The starting design is an antibody Fv with no well-defined position on its target, a Pseudomonas protein containing an antitoxin Xre/MbcA/ParS toxin-binding domain. All structures and binding outcomes here are computed predictions, not measurements.

Target: MHLCVEFRENKIDKQVLEAATSLFGGDKQKALNWLNSPARALGGVKPVDASTNDVLLLINRLEYGVLQ

Starting design: VH: EVQLLESGGGLVQPGGSLRLSCAASGFIDEYDELSWVRQAPGKGLEWVSSIHLAIDVTYYADSVKGRFTISRDNSKNTLYLQMNSLRAEDTAVYYCARIIDDDDDDGYQFVVWGQGTTVTVSS VL: QAVLTQPASLSASPGASASLTCTLRSGINVGNFGIYWYQQKPGSPPQYLLRYDSDSDKQQGSGVPSRFSGSKDASANAGILLISGLQSEDEADYYCMIKYKSRYVFGGGTKLTVL

Predicted structure:
């Protein structure tokens, strides 16, 4: 489990990982778990497999609502 | 149309526990956020906790973190608030609320509130 | 320091307008937030009125009369709820709210009295 999460981290855009970690209040493990789970907001695609811009927009919406 | 009905309020002693329920009578979209908001007698609204249904992300106000747990039973379409280590300052009407972050222009509905359930924490 | 500040009370005459302010804490720019407004009458749950982000990004609550409208005053760092053509049934408590760092934050509320 821990090793699989670390392997996925090396594939993740740094900007996305930083934004997701901030979304979870600094809890990097929860952020990594979320990034590796299918998201309906992304058409069922995992955030790690989606475009950086789409993921960053989703994170901003989750933190601040529908400002975008 | 979704309707929300809270239950489980009552009188409890300090240090006690109580579980609130919020039954939804309609379809809850996975993009909905379900929340608990409370209002102490004669006071304003205070957000307590939220859950984003699709991504199972939970958030808590600092005043309740570590004592309260929000959860959902998908099979019963019911939201719960488990309240432990209750204090006098937790005395309030507790509302269940649905907050919608919907990009569909026709489906923009941002808050539906239940009628509330009263929690009194008193010796 | 409170994230959102509202005056505790406001009075206005029937037929007049009331301008209710929701001021964000220094360091939090009103231009970056959608401002949500709620009305609460005694003994009832709050009811959603509207959201205002900009003139091109706003939403009126279902069944909410058009005499309720939102705006922002950037110089005051505040969201504004305007109620025109005041009616006696507009006498209520009014709360603003924003979503901030994944949390919902309410203002302290303004009691509007229509005299």
């Amino acid at each position: 489990m821990h090793l699989c999460v670390e392997f996925r981290e090396n594939k993740i855009d740094k900007q996305v990982l930083e934004a997701a970690t901030s979304l979870f209040g600094g809890d990097k493990q929860k952020a990594l778990n979320w990034l590796n789970s299918p998201a309906r907001a992304l058409g069922g695609v995992k955030p790690v497999d989606a475009s950086t811009n789409d993921v960053l927009l989703l994170i901003n919406r989750l933190e601040y609502g529908v400002l975008q | 149309e979704v309707q929300l009905l809270e239950s489980g309020g009552g009188l409890v002693q300090p240090g006690g526990s109580l579980r609130l329920s919020c039954a939804a009578s309609g379809f809850i979209d996975e993009y909905d956020e379900l929340s608990w908001v409370r209002q102490a007698p004669g006071k304003g609204l205070e957000w307590v906790s939220s859950i984003h249904l699709a991504i199972d992300v939970t958030y808590y106000a600092d005043s309740v973190k570590g004592r309260f747990t929000i959860s959902r039973d998908n099979s019963k379409n019911t939201l719960y608030l488990q309240m432990n280590s209750l204090r006098a300052e937790d005395t309030a009407v507790y509302y269940c609320a649905r907050i919608i972050d919907d990009d569909d222009d026709d489906g923009y509905q941002f808050v539906v509130w239940g009628q509330g359930t009263t929690v009194t924490v008193s010796s | 320091q409170a994230v959102l500040t509202q005056p505790a009370s406001l009075s206005a005459s029937p037929g007049a307008s009331a301008s209710l302010t929701c001021t964000l804490r220094s360091g939090i720019n009103v231009g970056n937030f959608g401002i949500y407004w709620y009305q609460q009458k005694p003994g009832s749950p709050p009811q959603y009125l509207l959201r205002y982000d900009s003139d091109s990004d706003k939403q009126q609550g279902s069944g909410v009369p058009s005499r309720f409208s939102g705006s922002k005053d950037a110089s005051a760092n505040a969201g504004i709820l305007l109620i025109s053509g005041l009616q006696s049934e507009d006498e209520a408590d009014y709360y603003c709210m924003i979503k901030y760092k994944s949390r919902y934050v309410f203002g302290g509320g303004t009691k509007l009295t229509v005299l």

HC and LC mark the binder's heavy and light chains, each numbered sequentially.

## Design 1

What happens with glutamine in place of HC His52, tyrosine in place of LC Asp53 and isoleucine in place of LC Lys99?

Result: It ranks worse, and the start remains the working design. Neither has reliable contacts to explain the difference.

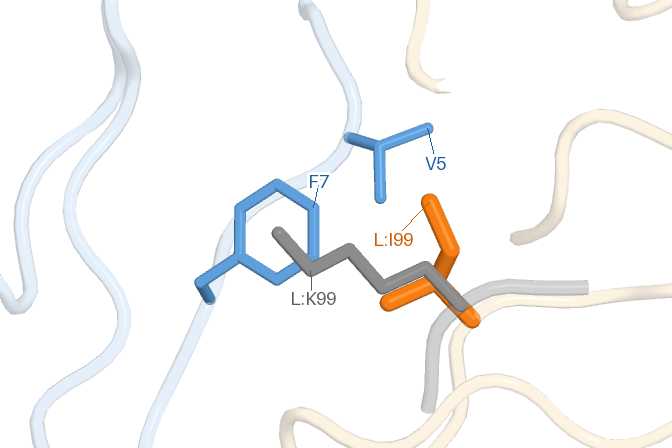
LC Lys99 (gray, overlaid on the new pose) to isoleucine (orange), with target Val5 and Phe7 (blue). These views use one predicted model apiece and draw its polar contacts as dashes; the discussion ignores those that don't recur across predictions.

## Design 2

What about glutamate in place of HC Ala54, again with tyrosine in place of LC Asp53?

Result: It ranks far better and becomes the working design. A defined pose appears, with LC Tyr53 against target Val66 and HC Glu54 grazing target Pro38, Ala39 and Arg40. Tyrosine plausibly suits a nonpolar neighbour better than aspartate, but either mutation could be responsible.

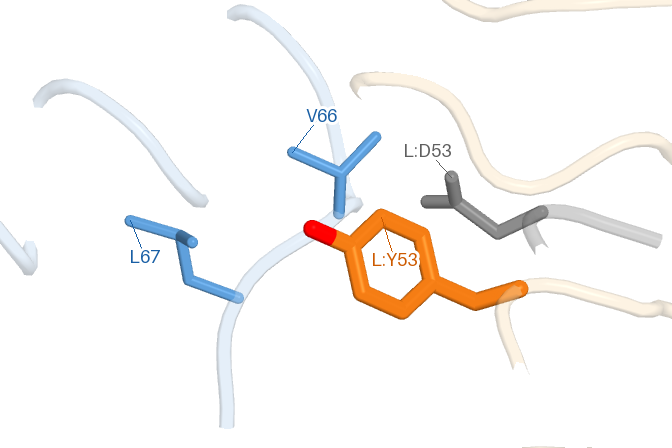
LC Asp53 to tyrosine, with target Val66 and Leu67.

## Design 3

LC Lys99 hydrogen-bonds to the backbone of target Leu62 and lies against target Glu63 and Tyr64. Can isoleucine serve in its place?

Result: This is a far poorer predicted binder, with no dependable pose. Isoleucine lacks lysine's reach and hydrogen-bonding amine, which may also account for Design 1.

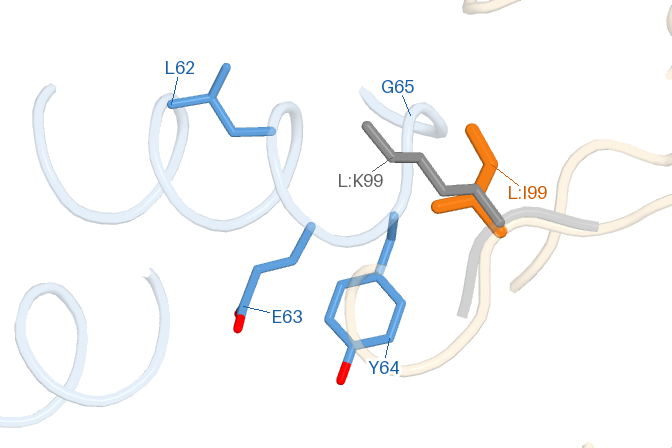
LC Lys99 to isoleucine, overlaid on the earlier pose, with target Leu62 to Gly65.

## Design 4

LC Asp57 grazes target Val66 and Gln68, LC Lys101 rests on target Tyr64, and LC Ser102 shares a backbone hydrogen bond with target Glu63. What if glutamine, asparagine and histidine take their respective places?

Result: The design ranks far worse, and its placement becomes uncertain. Asparagine may cover the ring poorly, or histidine may crowd the backbone pairing.

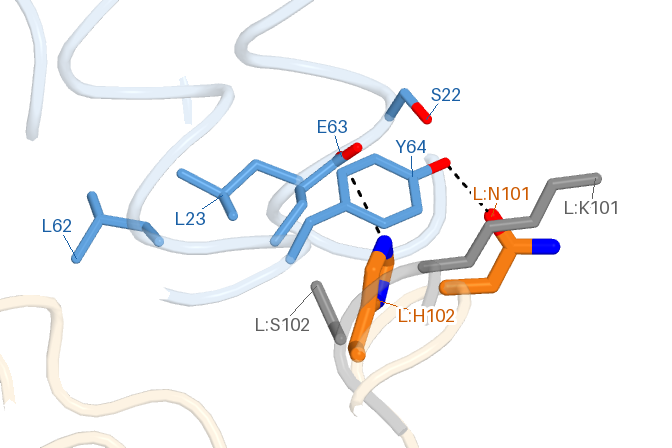
LC Ser102 to histidine and LC Lys101 to asparagine, with target Leu62 to Tyr64.

## Design 5

HC Asp29 forms a salt bridge with target Arg40. How does isoleucine fare there, with glycine in place of LC Lys101 beside target Tyr64?

Result: The pair is predicted to be strongly deleterious, leaving no clear pose. Losing either the charge pair or lysine's packing could explain it.

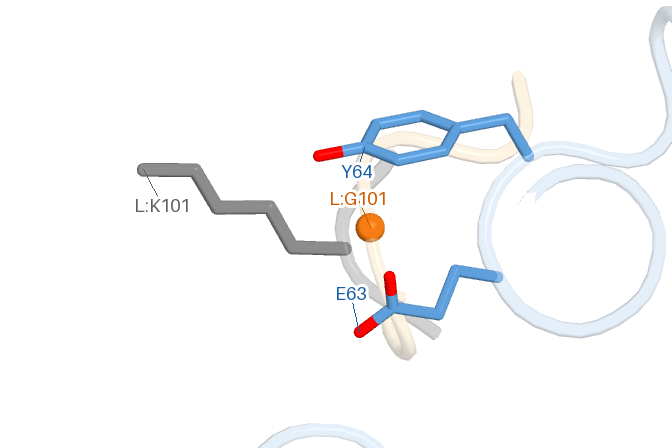
LC Lys101 to glycine, overlaid on the earlier pose, with target Glu63 and Tyr64.

## Design 6

LC Phe33 and LC Tyr100 both lean on target Tyr64. What follows from leucine in place of the first and glutamate in place of the second?

Result: It ranks worse. Both replacements still meet that ring, and HC Tyr31 gains packing and a hydrogen bond at target Ala41. Aromatic partners may suit target Tyr64 better, though the contacts leave this open.

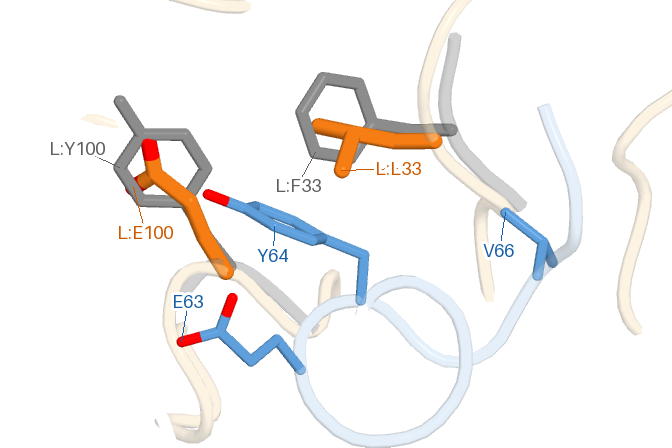
LC Phe33 to leucine and LC Tyr100 to glutamate, with target Glu63, Tyr64 and Val66.

## Design 7

LC Asp57 brushes target Val66 and Gln68, while LC Lys99 and LC Lys101 contact target Tyr64. What do tryptophan, methionine and phenylalanine do in their respective places?

Result: They make a far poorer predicted binder without a settled pose. Methionine is long but has no amine, so Design 3's reasoning may apply, although the two new rings could also interfere.

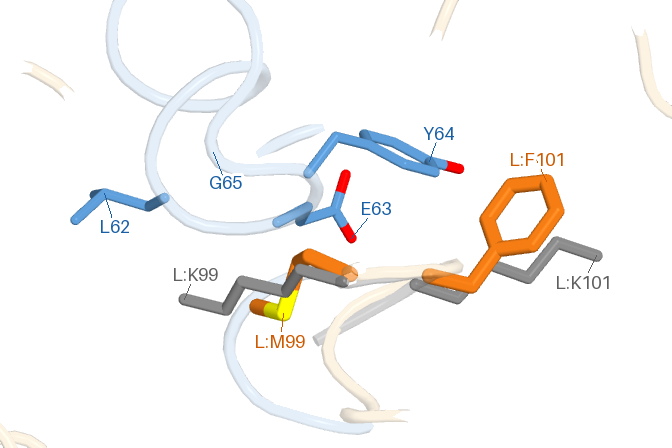
LC Lys99 to methionine and LC Lys101 to phenylalanine, overlaid on the earlier pose, with target Leu62 to Gly65.

## Design 8

HC Ile55 sits against target Phe24 and Trp34. What about glutamine there, plus leucine in place of LC Ser102, the backbone partner of target Glu63?

Result: This ranks far worse and cannot be placed reliably. A polar amide probably suits the aromatic patch poorly, though leucine's bulk may contribute.

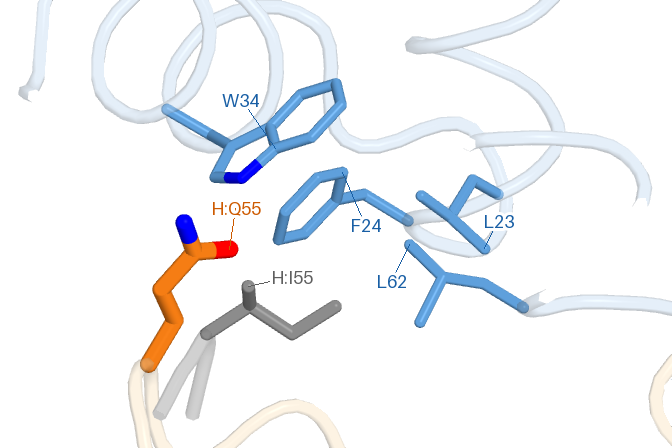
HC Ile55 to glutamine, overlaid on the earlier pose, with target Phe24 and Trp34.

## Design 9

HC His52 presses against target Leu62. What does asparagine do in its place?

Result: The mutation is predicted to be strongly beneficial and joins the working design. HC Asn52 only skims target Leu62, but HC Glu54 gains a salt bridge with target Arg61. The smaller residue may let those charges approach.

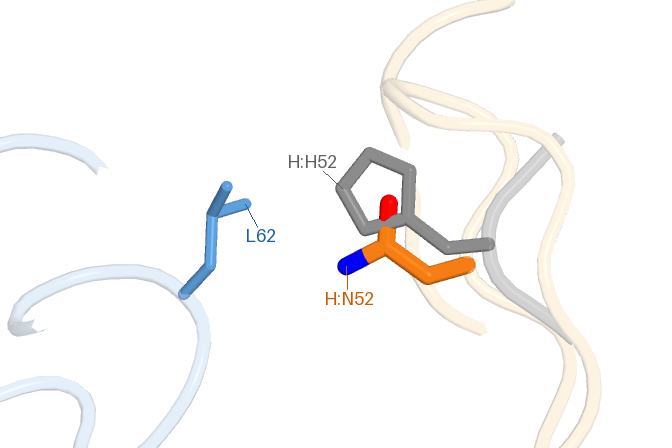
HC His52 to asparagine, with target Leu62.

## Design 10

How does valine fare in place of HC Glu54, now paired with target Arg61?

Result: It ranks far worse. Valine finds no consistent contact, and HC Ile55 loses its packing against target Leu62. This single mutation suggests that the salt bridge also holds the loop against the hydrophobic patch.

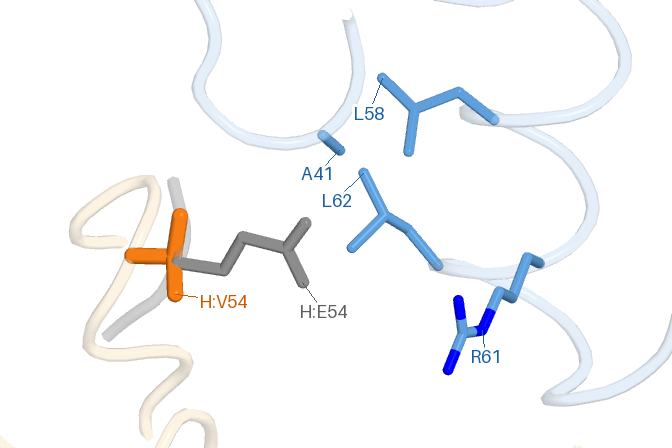
HC Glu54 to valine, with target Arg61 and Leu62.

## Design 11

HC Tyr31 rests on and hydrogen-bonds to target Arg40, HC Val57 meets target Phe24, and LC Asp57 grazes target Leu67. What if aspartate, alanine and tyrosine take their respective places?

Result: This is a better predicted binder, and all three mutations enter the working design. HC Asp31 forms a salt bridge with target Arg40, which HC Glu30 now lies against. HC Ala57 still meets target Phe24, and LC Tyr57 rests on target Gln68. LC Tyr53 shifts from target Val66 to Leu67, and LC Lys101 gains a backbone hydrogen bond with target Glu63. Charge pairing and added packing may both help, but neither is isolated.

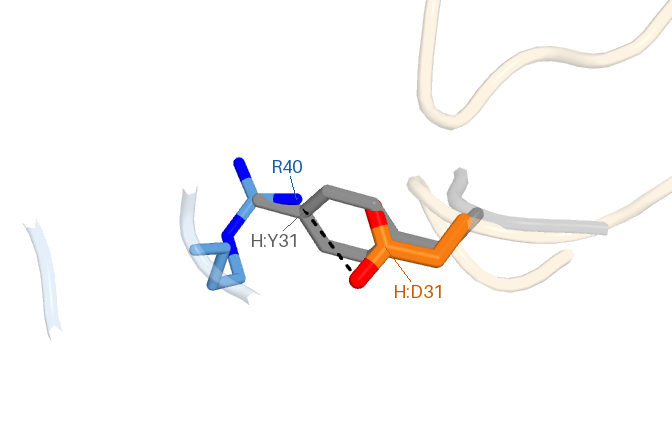
HC Tyr31 to aspartate, with target Arg40.

## Design 12

HC Asp31 pairs with target Arg40, HC Ile55 nestles among target Leu23, Phe24, Trp34 and Leu62, and LC Tyr100 meets target Tyr64. Can isoleucine, proline and glutamate, respectively, stand in?

Result: Together they are predicted to be strongly deleterious, and the pose becomes unclear. Possible causes include the lost charge pair, a loop constrained by proline and the missing ring.

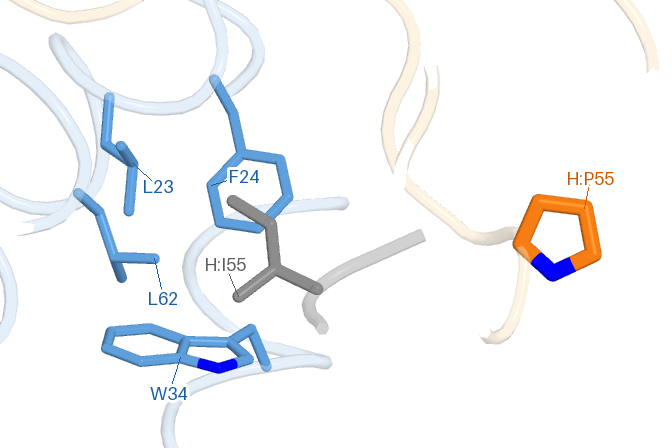
HC Ile55 to proline, overlaid on the earlier pose, with target Leu23, Phe24, Trp34 and Leu62.

## Design 13

What happens with phenylalanine in place of LC Tyr100, against target Tyr64, and threonine in place of LC Ser102, hydrogen-bonded to target Glu63?

Result: The pair is predicted to be roughly neutral and is not carried forward. Both contacts persist, and threonine adds packing against target Glu63. The binder tyrosine's hydroxyl appears dispensable.

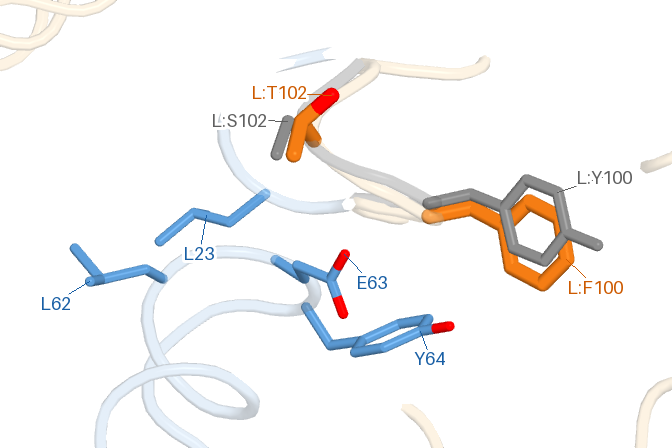
LC Ser102 to threonine and LC Tyr100 to phenylalanine, with target Glu63 and Tyr64.

## Design 14

HC Glu54 pairs with target Arg61, LC Lys99 hydrogen-bonds to target Leu62, and LC Tyr100 touches target Tyr64. What comes of phenylalanine, leucine and arginine in their respective places?

Result: The design ranks far worse, with no trustworthy pose. It removes two side chains whose individual replacements were already costly, a likely explanation.

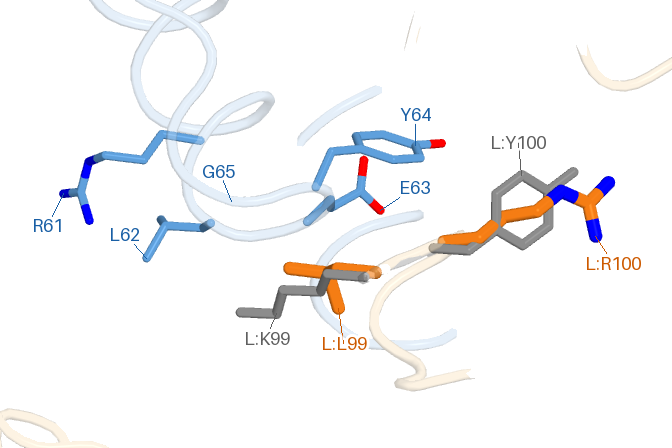
LC Lys99 to leucine and LC Tyr100 to arginine, overlaid on the earlier pose, with target Arg61 to Gly65.

## Design 15

What about threonine in place of HC Ile55, in the hydrophobic patch, and aspartate in place of LC Ser102, beside target Glu63?

Result: A far poorer predicted binder emerges, its position unresolved. Threonine may underfill the patch, and target Glu63 may repel aspartate.

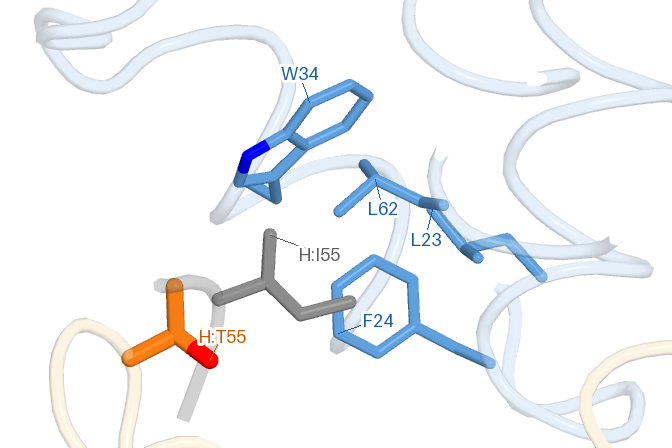
HC Ile55 to threonine, overlaid on the earlier pose, with target Leu23, Phe24, Trp34 and Leu62.

## Design 16

HC Tyr59 hydrogen-bonds to the backbone of target Leu23, LC Asn32 skims target Leu67, and LC Tyr57 rests on target Gln68. How do leucine, histidine and arginine fare in their respective places?

Result: The combination ranks worse. HC Leu59 merely brushes target Leu23 to Gly25, LC His32 grazes target Gln68, and LC Arg57 lies against target Leu67. The hydrogen bond to target Leu23 disappears, as does that between LC Lys101 and target Glu63, which may explain the decline.

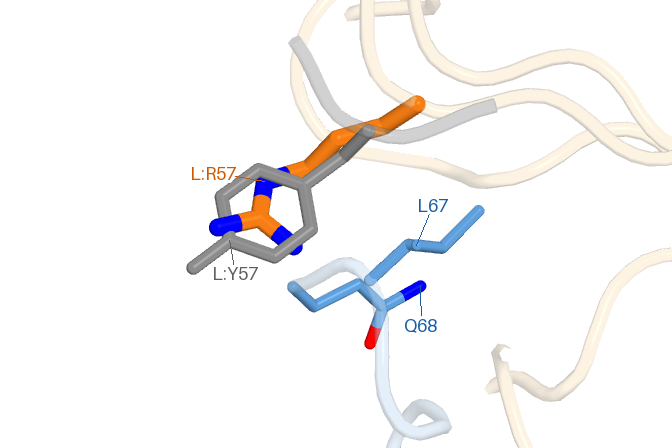
LC Tyr57 to arginine, with target Leu67 and Gln68.

## What this target wants

Design 11 is the best overall, ranking far better than the start, with a confidently modelled interface. Its mutations give HC Asp31, Asn52, Glu54 and Ala57, and LC Tyr53 and Tyr57.

Final design: VH: EVQLLESGGGLVQPGGSLRLSCAASGFIDEDDELSWVRQAPGKGLEWVSSINLEIDATYYADSVKGRFTISRDNSKNTLYLQMNSLRAEDTAVYYCARIIDDDDDDGYQFVVWGQGTTVTVSS VL: QAVLTQPASLSASPGASASLTCTLRSGINVGNFGIYWYQQKPGSPPQYLLRYYSDSYKQQGSGVPSRFSGSKDASANAGILLISGLQSEDEADYYCMIKYKSRYVFGGGTKLTVL

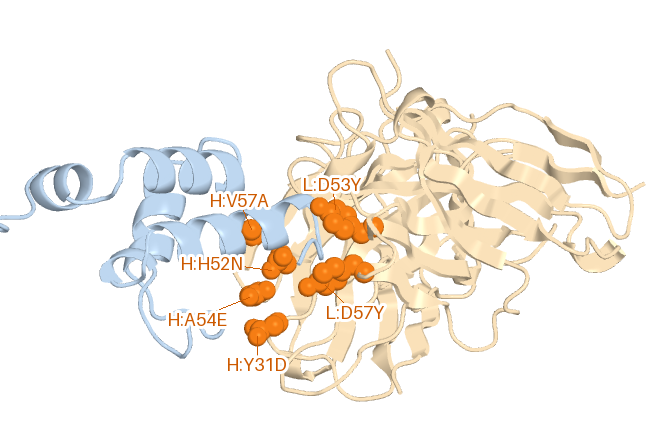
The final complex, with the target pale blue, the binder pale orange and side chains differing from the start as orange spheres.

The predictions most clearly favor lysine at LC 99 to reach the backbone of target Leu62, glutamate at HC 54 opposite target Arg61, and asparagine over histidine at HC 52. Single mutations support each.

Combined mutations point more tentatively to isoleucine at HC 55 in the hydrophobic patch, acidic residues such as HC Asp31 near target Arg40, and a hydrogen-bonding tyrosine at HC 59. They favor surrounding target Tyr64 with rings at LC 33 and 100 and lysine at LC 101, keeping serine or threonine at LC 102, and placing tyrosines at LC 53 and 57 along the target's C-terminal tail.

The predictions argue against nonpolar replacements at LC 99 or HC 54 and, less certainly, against polar residues or proline at HC 55, charges at LC 100, and bulky or acidic residues at LC 102.